The target is S-protein homolog 29 from Arabidopsis thaliana: YNPFAKTVVTVTNNISPQTTLTISCRSKDDDLGEHLLLHGQAFLWKFRPSWFRTTLFTCKFLWNNNVKWFDTYRSDRDQGHCYSCNWSINADSACISGNFNKKFDRCYPWN

The starting antibody Fv, numbered sequentially along each chain: VH: QVQLVQSGAEVKKPGSSVKVSCKASGGTSRYYSISWVRQAPGQGLEYLGEVKTYNGLINYNKKFKGRVTITADKSTSTAYMELSSLRSEDTAVYYCARGDHDLYTGDIVKDYWGQGTMVTVSS VL: DVVMTQSPLSLPVTLGQPASISCRSSQSLLDDNGNTYLNWFQQRPGQSPRRLIYKVSNRDSGVPDRFSGSGSGTDFTLKISRVEAEDVGVYYCMQDLQPPLTFGQGTKLEIK

In silico complex, binder last:
Amino acid sequence: YNPFAKTVVTVTNNISPQTTLTISCRSKDDDLGEHLLLHGQAFLWKFRPSWFRTTLFTCKFLWNNNVKWFDTYRSDRDQGHCYSCNWSINADSACISGNFNKKFDRCYPWN
Amino acid sequence: QVQLVQSGAEVKKPGSSVKVSCKASGGTSRYYSISWVRQAPGQGLEYLGEVKTYNGLINYNKKFKGRVTITADKSTSTAYMELSSLRSEDTAVYYCARGDHDLYTGDIVKDYWGQGTMVTVSS
Amino acid sequence: DVVMTQSPLSLPVTLGQPASISCRSSQSLLDDNGNTYLNWFQQRPGQSPRRLIYKVSNRDSGVPDRFSGSGSGTDFTLKISRVEAEDVGVYYCMQDLQPPLTFGQGTKLEIK
């Protein structure tokens, strides 16, 4: 894989069938706006990682009475590991499946 | 403060290899890169490559076509640059440089340079 | 590779007078987010380089305010408002938008 390739981050609402997820993502330079996701719907964005700079996207997740923050892309964690970075947002965690791997086997519990 | 101390000057024959070390001391940043830059006598600065210590990614200047190998040893806080198949035009001072990143802004907020290592290649 | 071209290559200056160094890149140094990745380095005689300015106009800590940077796109300028004896050395522009890092040829500043 090429760590300089255009990176796609995809975030899917997998909380429960009746739950609508509000997602607001931003980096230092980009405000991606607020998006309402029905169960199974996804929001994605693309960017090109810089070699000489780090990239950080942080998302706010709202559903029911929950407010959660999570870094959906970090150069130290993700650069060199995925350029199709697929997050499943679950009730108890955010889980990632990278590139061509269909398993969401790296999970980060909500704090 | 970060201090970078490089290994001493070397005299080499064409076709041989040289390995320059760069030992870091001090500093608190977890997010930094180590770059290697050379300067031939009376000439400007030329980039050889770098390693990002926080994710292990390495970039090499394609001009050197695999003659440069950059490594790091975290247990000793020492980075290494090896240049193989030396030629007389590789005679230069070789610098290591460290850039400390702000993860949020992505900027290098402070740089530090080693004292330089003179490598002389004589036929 | 991005080519960086400086002028002048030799700059004799009278103490206390201003100095100006130009740098031109072969392609825009502006990224998609509006950041411009042009840096200025100083190398005093017998010393290692140090960065003075990053992202066109931001001074590193400890750099006197008599140093300023400006420009956009492909054309950039380093200015020293009042040259002091300690400013003698070679100044390099450098781009770090895309690998490999490339430097200008250098401008040797001397006191005449």

All structures and binding effects here are computed, not measured.

Q: Heavy His101 rests on target Thr54, and heavy Lys110 makes no lasting contact. How do heavy p.His101Gly and p.Lys110Phe affect recognition?

A: Predicted recognition suffers, and no reliable pose emerges. Glycine may make CDR-H3 too flexible. The starting design remains the parent sequence until a trial improves on it.

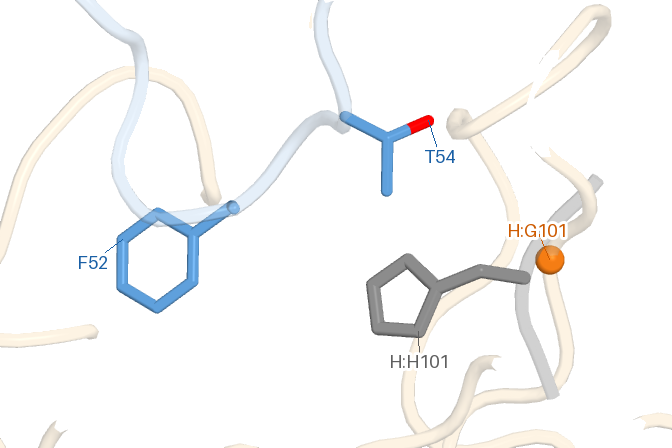
Heavy p.His101Gly near target Phe52 and Thr54, with the old side chain gray, the new orange and the target blue. In every panel, a dashed line is a polar contact in that particular model; the discussion ignores those that don't recur across predictions.

Q: Heavy Thr105 meets target Lys28, heavy Gly106 grazes target Phe52 to Thr54, and light Asn33 meets target Asp29. Tighter or looser after heavy p.Thr105Leu, heavy p.Gly106Asp and light p.Asn33Asp?

A: Looser, by prediction, with the placement uncertain. Light Asp33 may repel target Asp29.

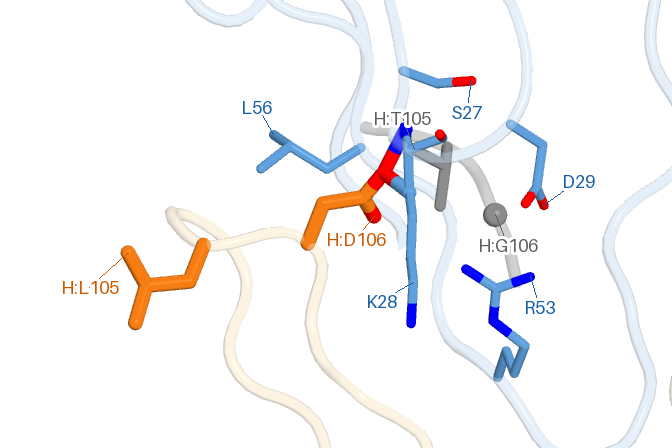
Heavy p.Gly106Asp and p.Thr105Leu near target Lys28 and Arg53, old binder overlaid on the new pose.

Q: Light Asn35 brushes target Asp29, while light Asp96 touches target Phe52 and salt-bridges target Arg53. Do light p.Asn35Tyr and p.Asp96Asn make a stronger or weaker binder?

A: Neither; modelled binding is about equal, so the parent sequence stays. The tyrosine hydrogen-bonds to target Asp29. Light Asn96 loses the bridge to target Arg53, but light Asp31 forms one, perhaps compensating.

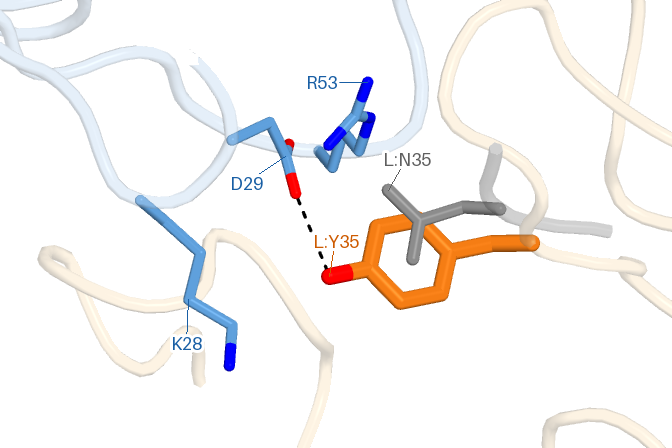
Light p.Asn35Tyr near target Lys28, Asp29 and Arg53.

Q: Heavy Leu57 lies against target Trp51, Gln79 and Gly80, and heavy Ile58 skims that tryptophan. Do heavy p.Leu57Ser and p.Ile58Leu improve or worsen binding?

A: They greatly worsen predicted binding, leaving no trustworthy pose. Serine is probably too small and polar to cover the tryptophan.

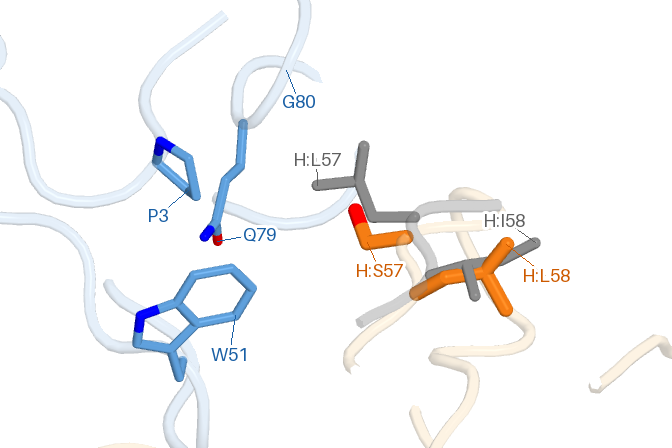
Heavy p.Leu57Ser and p.Ile58Leu near target Trp51, Gln79 and Gly80.

Q: Heavy Asn55 grazes target Ser75, Asp76 and Gln79, light Asn33 meets target Asp29, and light Leu97 brushes target Phe52. What happens to recognition with heavy p.Asn55His, light p.Asn33Tyr and light p.Leu97Trp?

A: It is predicted to suffer, and the pose is doubtful. The larger rings may crowd the interface edge.

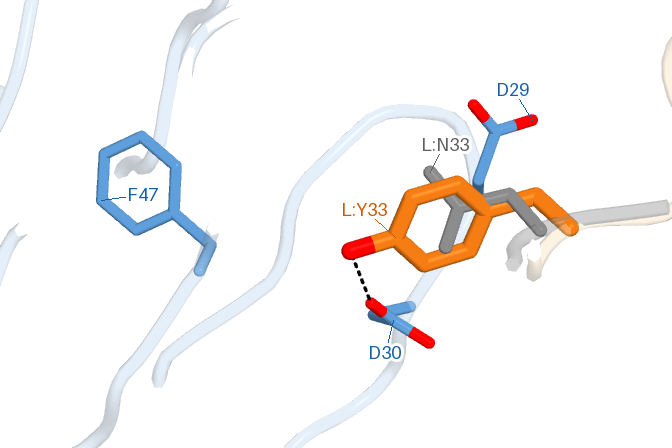
Light p.Asn33Tyr near target Asp29, Asp30 and Phe47.

Q: Heavy Asn59 touches target Trp51, and light Leu101 touches target Phe52. Tighter or looser after heavy p.Asn59Leu and light p.Leu101Phe?

A: Looser in the model, with no dependable placement. The fit around these rings may depend more on shape than on added hydrophobicity.

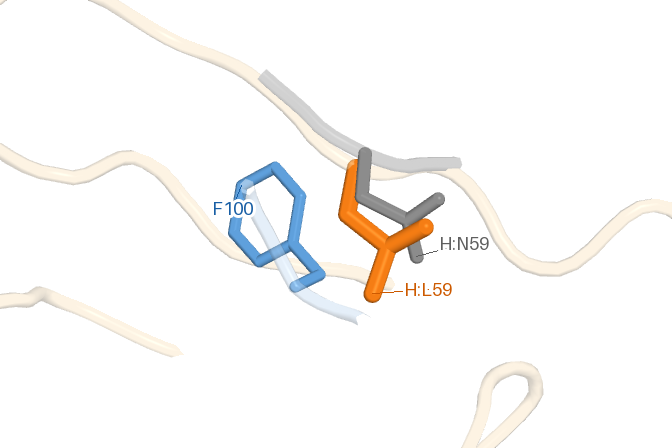
Heavy p.Asn59Leu with target Phe100, old binder overlaid on the new pose.

Q: Heavy Ile58 and Gly106 skim the target's Trp51 to Thr54 loop, where light Asp96 pairs with target Arg53. Stronger or weaker with heavy p.Ile58Thr, heavy p.Gly106Asp and light p.Asp96Tyr?

A: Weaker, as computed, and the arrangement is unclear. Heavy position 106 may lack room for a side chain, though this trial cannot separate the swaps.

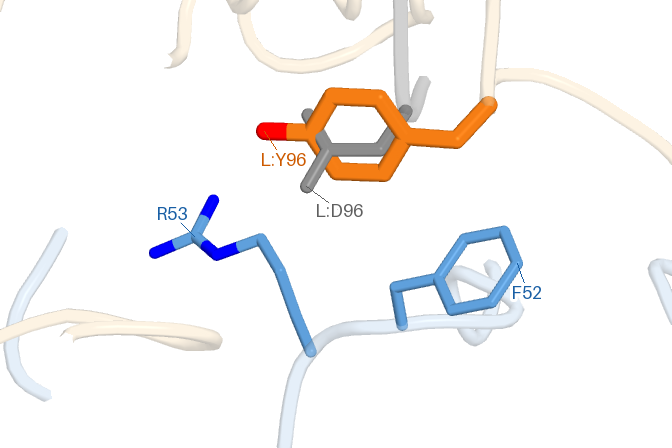
Light p.Asp96Tyr near target Phe52 and Arg53.

Q: Heavy Gly106 grazes that same loop, light Asn33 meets target Asp29, and light Tyr37 leans on target Arg53. Do heavy p.Gly106Ile, light p.Asn33Tyr and light p.Tyr37Glu help or hurt binding?

A: They hurt predicted binding badly, and no credible pose remains. Heavy 106 and light 33 also change in earlier losses, making both suspects.

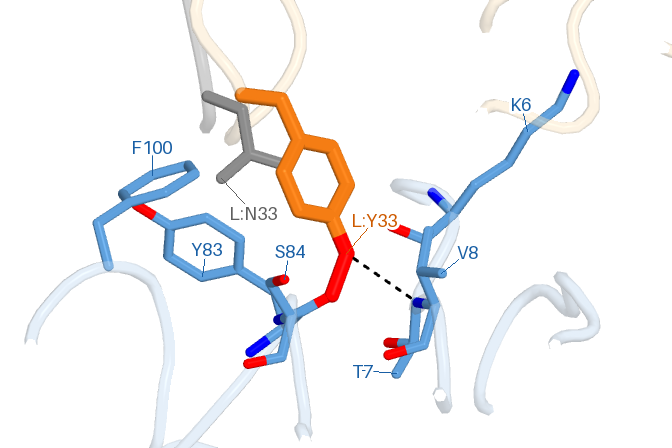
Light p.Asn33Tyr with target Lys6, Tyr83 and Phe100, old binder overlaid on the new pose.

Q: Heavy His101 touches target Thr54, heavy Thr105 touches target Lys28, and light Asp96 engages target Phe52 and Arg53. How do heavy p.His101Phe, heavy p.Thr105Leu and light p.Asp96Leu affect recognition?

A: Predicted recognition improves, and all three enter the parent sequence. Heavy Phe101 spans target Phe52, Arg53 and Thr54. Heavy Leu105 still meets target Lys28, and both its backbone and light Tyr37 hydrogen-bond to target Arg53. Light Leu96 keeps target Phe52 but gives up the salt bridge. A more hydrophobic pocket for that ring plausibly outweighs the loss.

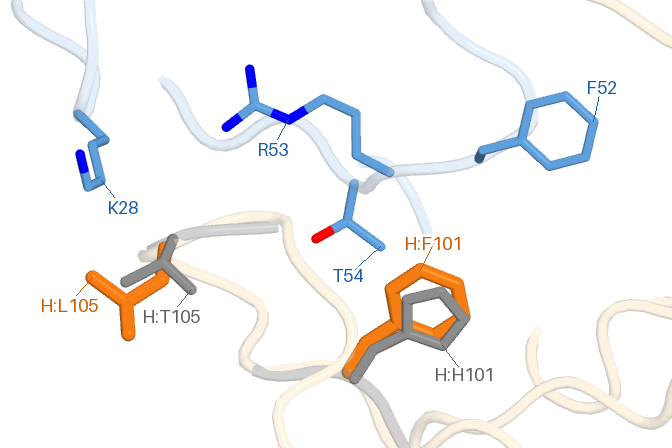
Heavy p.His101Phe and p.Thr105Leu near target Lys28, Phe52, Arg53 and Thr54.

Q: Heavy Ile58 just reaches target Trp51, and light Asp31 just reaches target Arg53. Tighter or looser after heavy p.Ile58Thr and light p.Asp31His?

A: Looser, by prediction. The threonine stays peripheral and the histidine meets target Ser50. Heavy Asp102 and Leu103 lose their backbone hydrogen bonds to target Thr54, a likely cost.

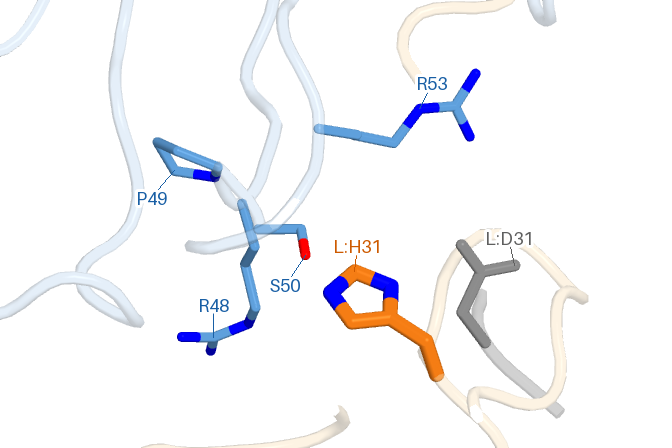
Light p.Asp31His near target Arg48, Ser50 and Arg53.

Q: Heavy Leu105 contacts target Lys28 and Arg53, light Asn35 hydrogen-bonds to target Asp29, and light Leu96 covers target Phe52. Stronger or weaker with heavy p.Leu105Thr, light p.Asn35Asp and light p.Leu96Asn?

A: Weaker in the model. Light Asp35 salt-bridges target Arg53, but heavy Thr105 releases target Lys28, and heavy Phe101 leaves target Phe52 and Arg53. The new charge pair apparently cannot repay the lost packing.

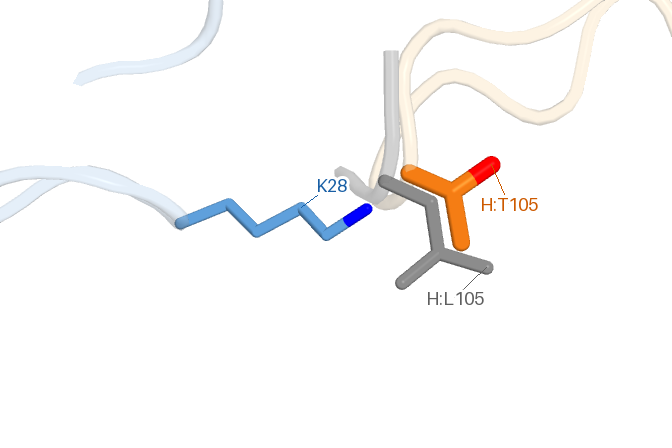
Heavy p.Leu105Thr near target Lys28.

Q: Heavy Leu103 holds target Thr54 by packing and a backbone hydrogen bond, and light Pro99 nestles against target Phe4, Trp51 and Phe52. Do heavy p.Leu103His and light p.Pro99Ile improve or worsen binding?

A: They sharply worsen computed binding, leaving the pose unresolved. Either could disturb a central contact, and proline's rigidity may shape CDR-L3.

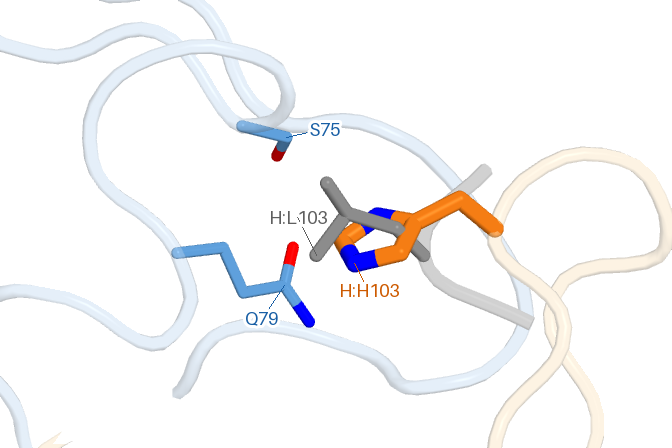
Heavy p.Leu103His with target Ser75 and Gln79, old binder overlaid on the new pose.

Q: Light Asp31 brushes target Arg53, and light Asn35 hydrogen-bonds to target Asp29. What do light p.Asp31His and p.Asn35Asp do to recognition?

A: It is expected to suffer. The histidine meets target Arg48 and the aspartate bridges to target Arg53, but the heavy backbone bonds to target Thr54 vanish again, which may explain the decline.

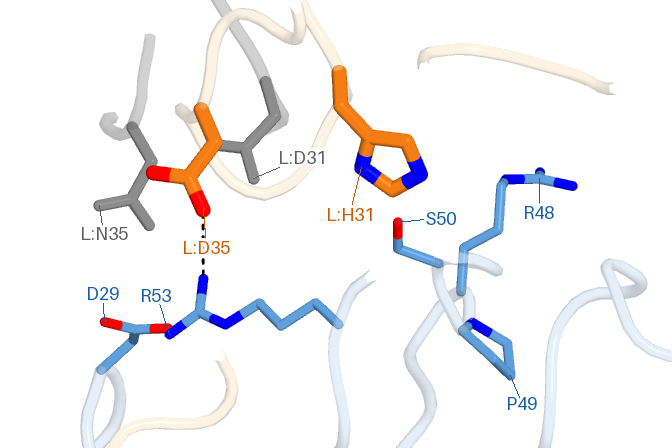
Light p.Asp31His and p.Asn35Asp near target Asp29, Arg48 and Arg53.

Q: Heavy Phe101 spans target Phe52 to Thr54, heavy Leu105 contacts target Lys28 and Arg53, and light Leu96 covers target Phe52. Tighter or looser after heavy p.Phe101Pro, heavy p.Leu105Ser and light p.Leu96Asp?

A: Far looser, by prediction, with no convincing pose. The swaps probably strip away useful hydrophobic surface, and proline may distort CDR-H3.

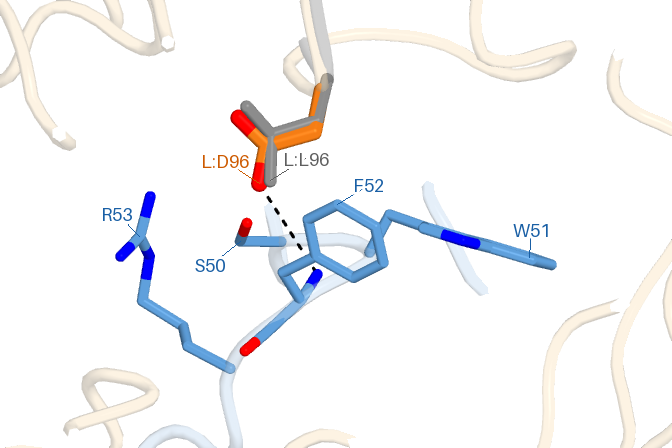
Light p.Leu96Asp near target Trp51, Phe52 and Arg53, old binder overlaid on the new pose.

Q: Heavy Ile58 skims target Trp51, heavy Gly99 makes no lasting contact, and light Asp31 brushes target Arg53. Stronger or weaker with heavy p.Ile58Thr, heavy p.Gly99Phe and light p.Asp31His?

A: Slightly stronger, as computed, and all three carry forward. Light His31 hydrogen-bonds to target Ser50 and leans on target Arg53, which trades earlier hydrogen bonds for the backbones of light Leu96 and Leu97. The other two swaps lose without heavy Phe99, so it makes the difference. Having no steady target contact, it may act by bracing CDR-H3.

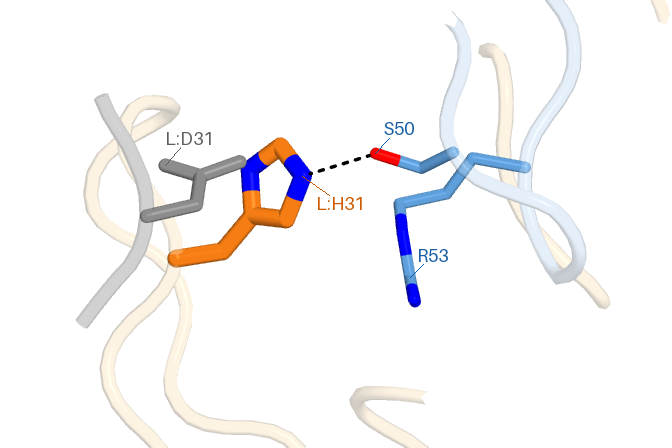
Light p.Asp31His near target Ser50 and Arg53.

Q: Neither heavy Tyr32 nor light Asn35 now touches the target consistently. Do heavy p.Tyr32Ser and light p.Asn35Asp improve or worsen binding?

A: They worsen predicted binding. Light Asp35 only grazes target Lys28, so direct contacts explain little. Heavy Arg30 nears target Arg74, possibly adding repulsion.

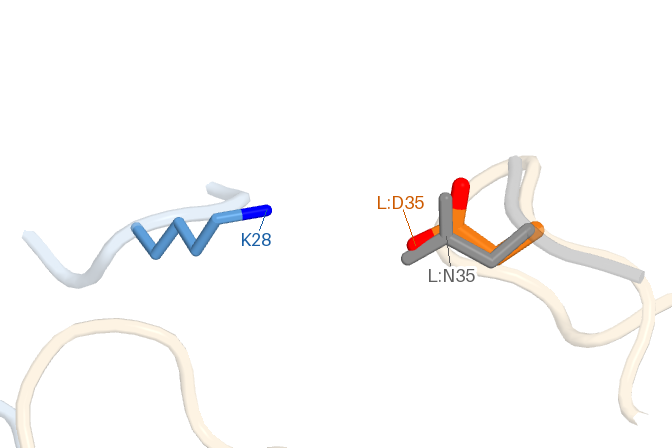
Light p.Asn35Asp near target Lys28.

Q: Light His31 hydrogen-bonds to target Ser50 and, like light Tyr37, rests against target Arg53. How do light p.His31Gly and p.Tyr37Glu affect recognition?

A: Modelled recognition improves, and both join the parent sequence. The glycine makes no steady contact, while the glutamate salt-bridges target Arg53. That pairing probably helps, perhaps with glycine making room. The same glutamate appears in an earlier large loss, so context seems to matter.

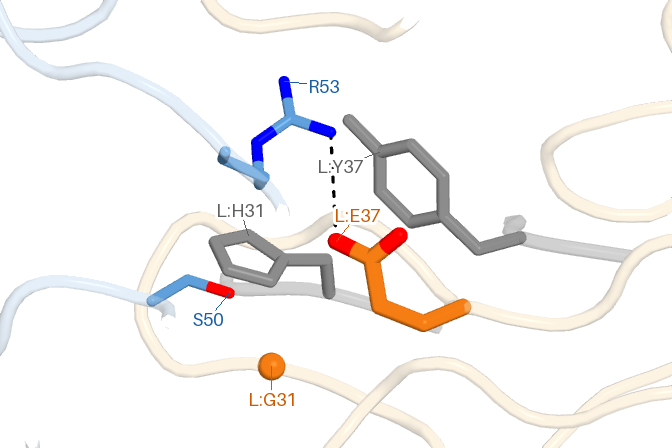
Light p.His31Gly and p.Tyr37Glu near target Ser50 and Arg53.

Q: Heavy Asn59 touches target Trp51, heavy Asp102's backbone bonds to target Thr54, and light Asn35 skims target Arg53. Tighter or looser after heavy p.Asn59Glu, heavy p.Asp102Ser and light p.Asn35Tyr?

A: Looser, by prediction. Both heavy positions keep their contacts, and the tyrosine hydrogen-bonds to target Lys28 and Asp29. The cost may lie elsewhere, as heavy Glu50 leaves target Phe52 and heavy Arg30 again approaches target Arg74.

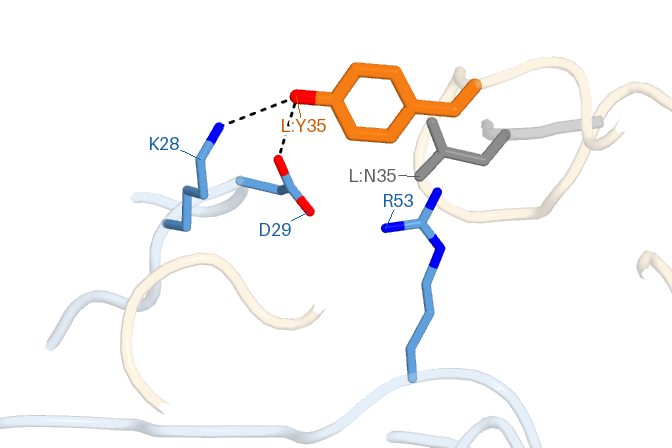
Light p.Asn35Tyr near target Lys28, Asp29 and Arg53.

The best design, predicted to bind far better than the start through a moderately confident interface, carries heavy Thr58, Phe99, Phe101 and Leu105 with light Gly31, Glu37 and Leu96: VH: QVQLVQSGAEVKKPGSSVKVSCKASGGTSRYYSISWVRQAPGQGLEYLGEVKTYNGLTNYNKKFKGRVTITADKSTSTAYMELSSLRSEDTAVYYCARFDFDLYLGDIVKDYWGQGTMVTVSS VL: DVVMTQSPLSLPVTLGQPASISCRSSQSLLGDNGNTELNWFQQRPGQSPRRLIYKVSNRDSGVPDRFSGSGSGTDFTLKISRVEAEDVGVYYCMQLLQPPLTFGQGTKLEIK

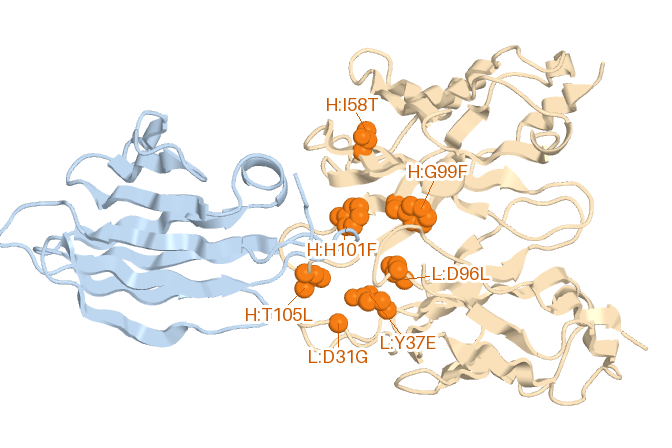
The final complex, target pale blue and binder pale orange, with side chains that differ from the start as orange spheres.

The predictions favor a binder that wraps the target's Trp51 to Thr54 loop. Target Trp51 takes hydrogen bonds from heavy Glu50 and Lys52 and nonpolar cover from heavy Leu57 and light Pro99. Target Phe52 suits a hydrophobic pocket of heavy Phe101 and light Leu96, Pro99 and Leu101. Target Arg53 pairs with acids at light 37 and heavy 107, target Thr54 bonds to the backbone of heavy 102, 103 and 106, and heavy Tyr104 and Leu105 cover target Lys28.

Because swaps come in groups, the cautions are tentative. The predictions disfavor replacing heavy Gly106 or light Asn33, putting small or polar residues at the hydrophobic contacts, placing aspartate at light 35, and gaining peripheral contacts at the expense of the backbone bonds to target Thr54.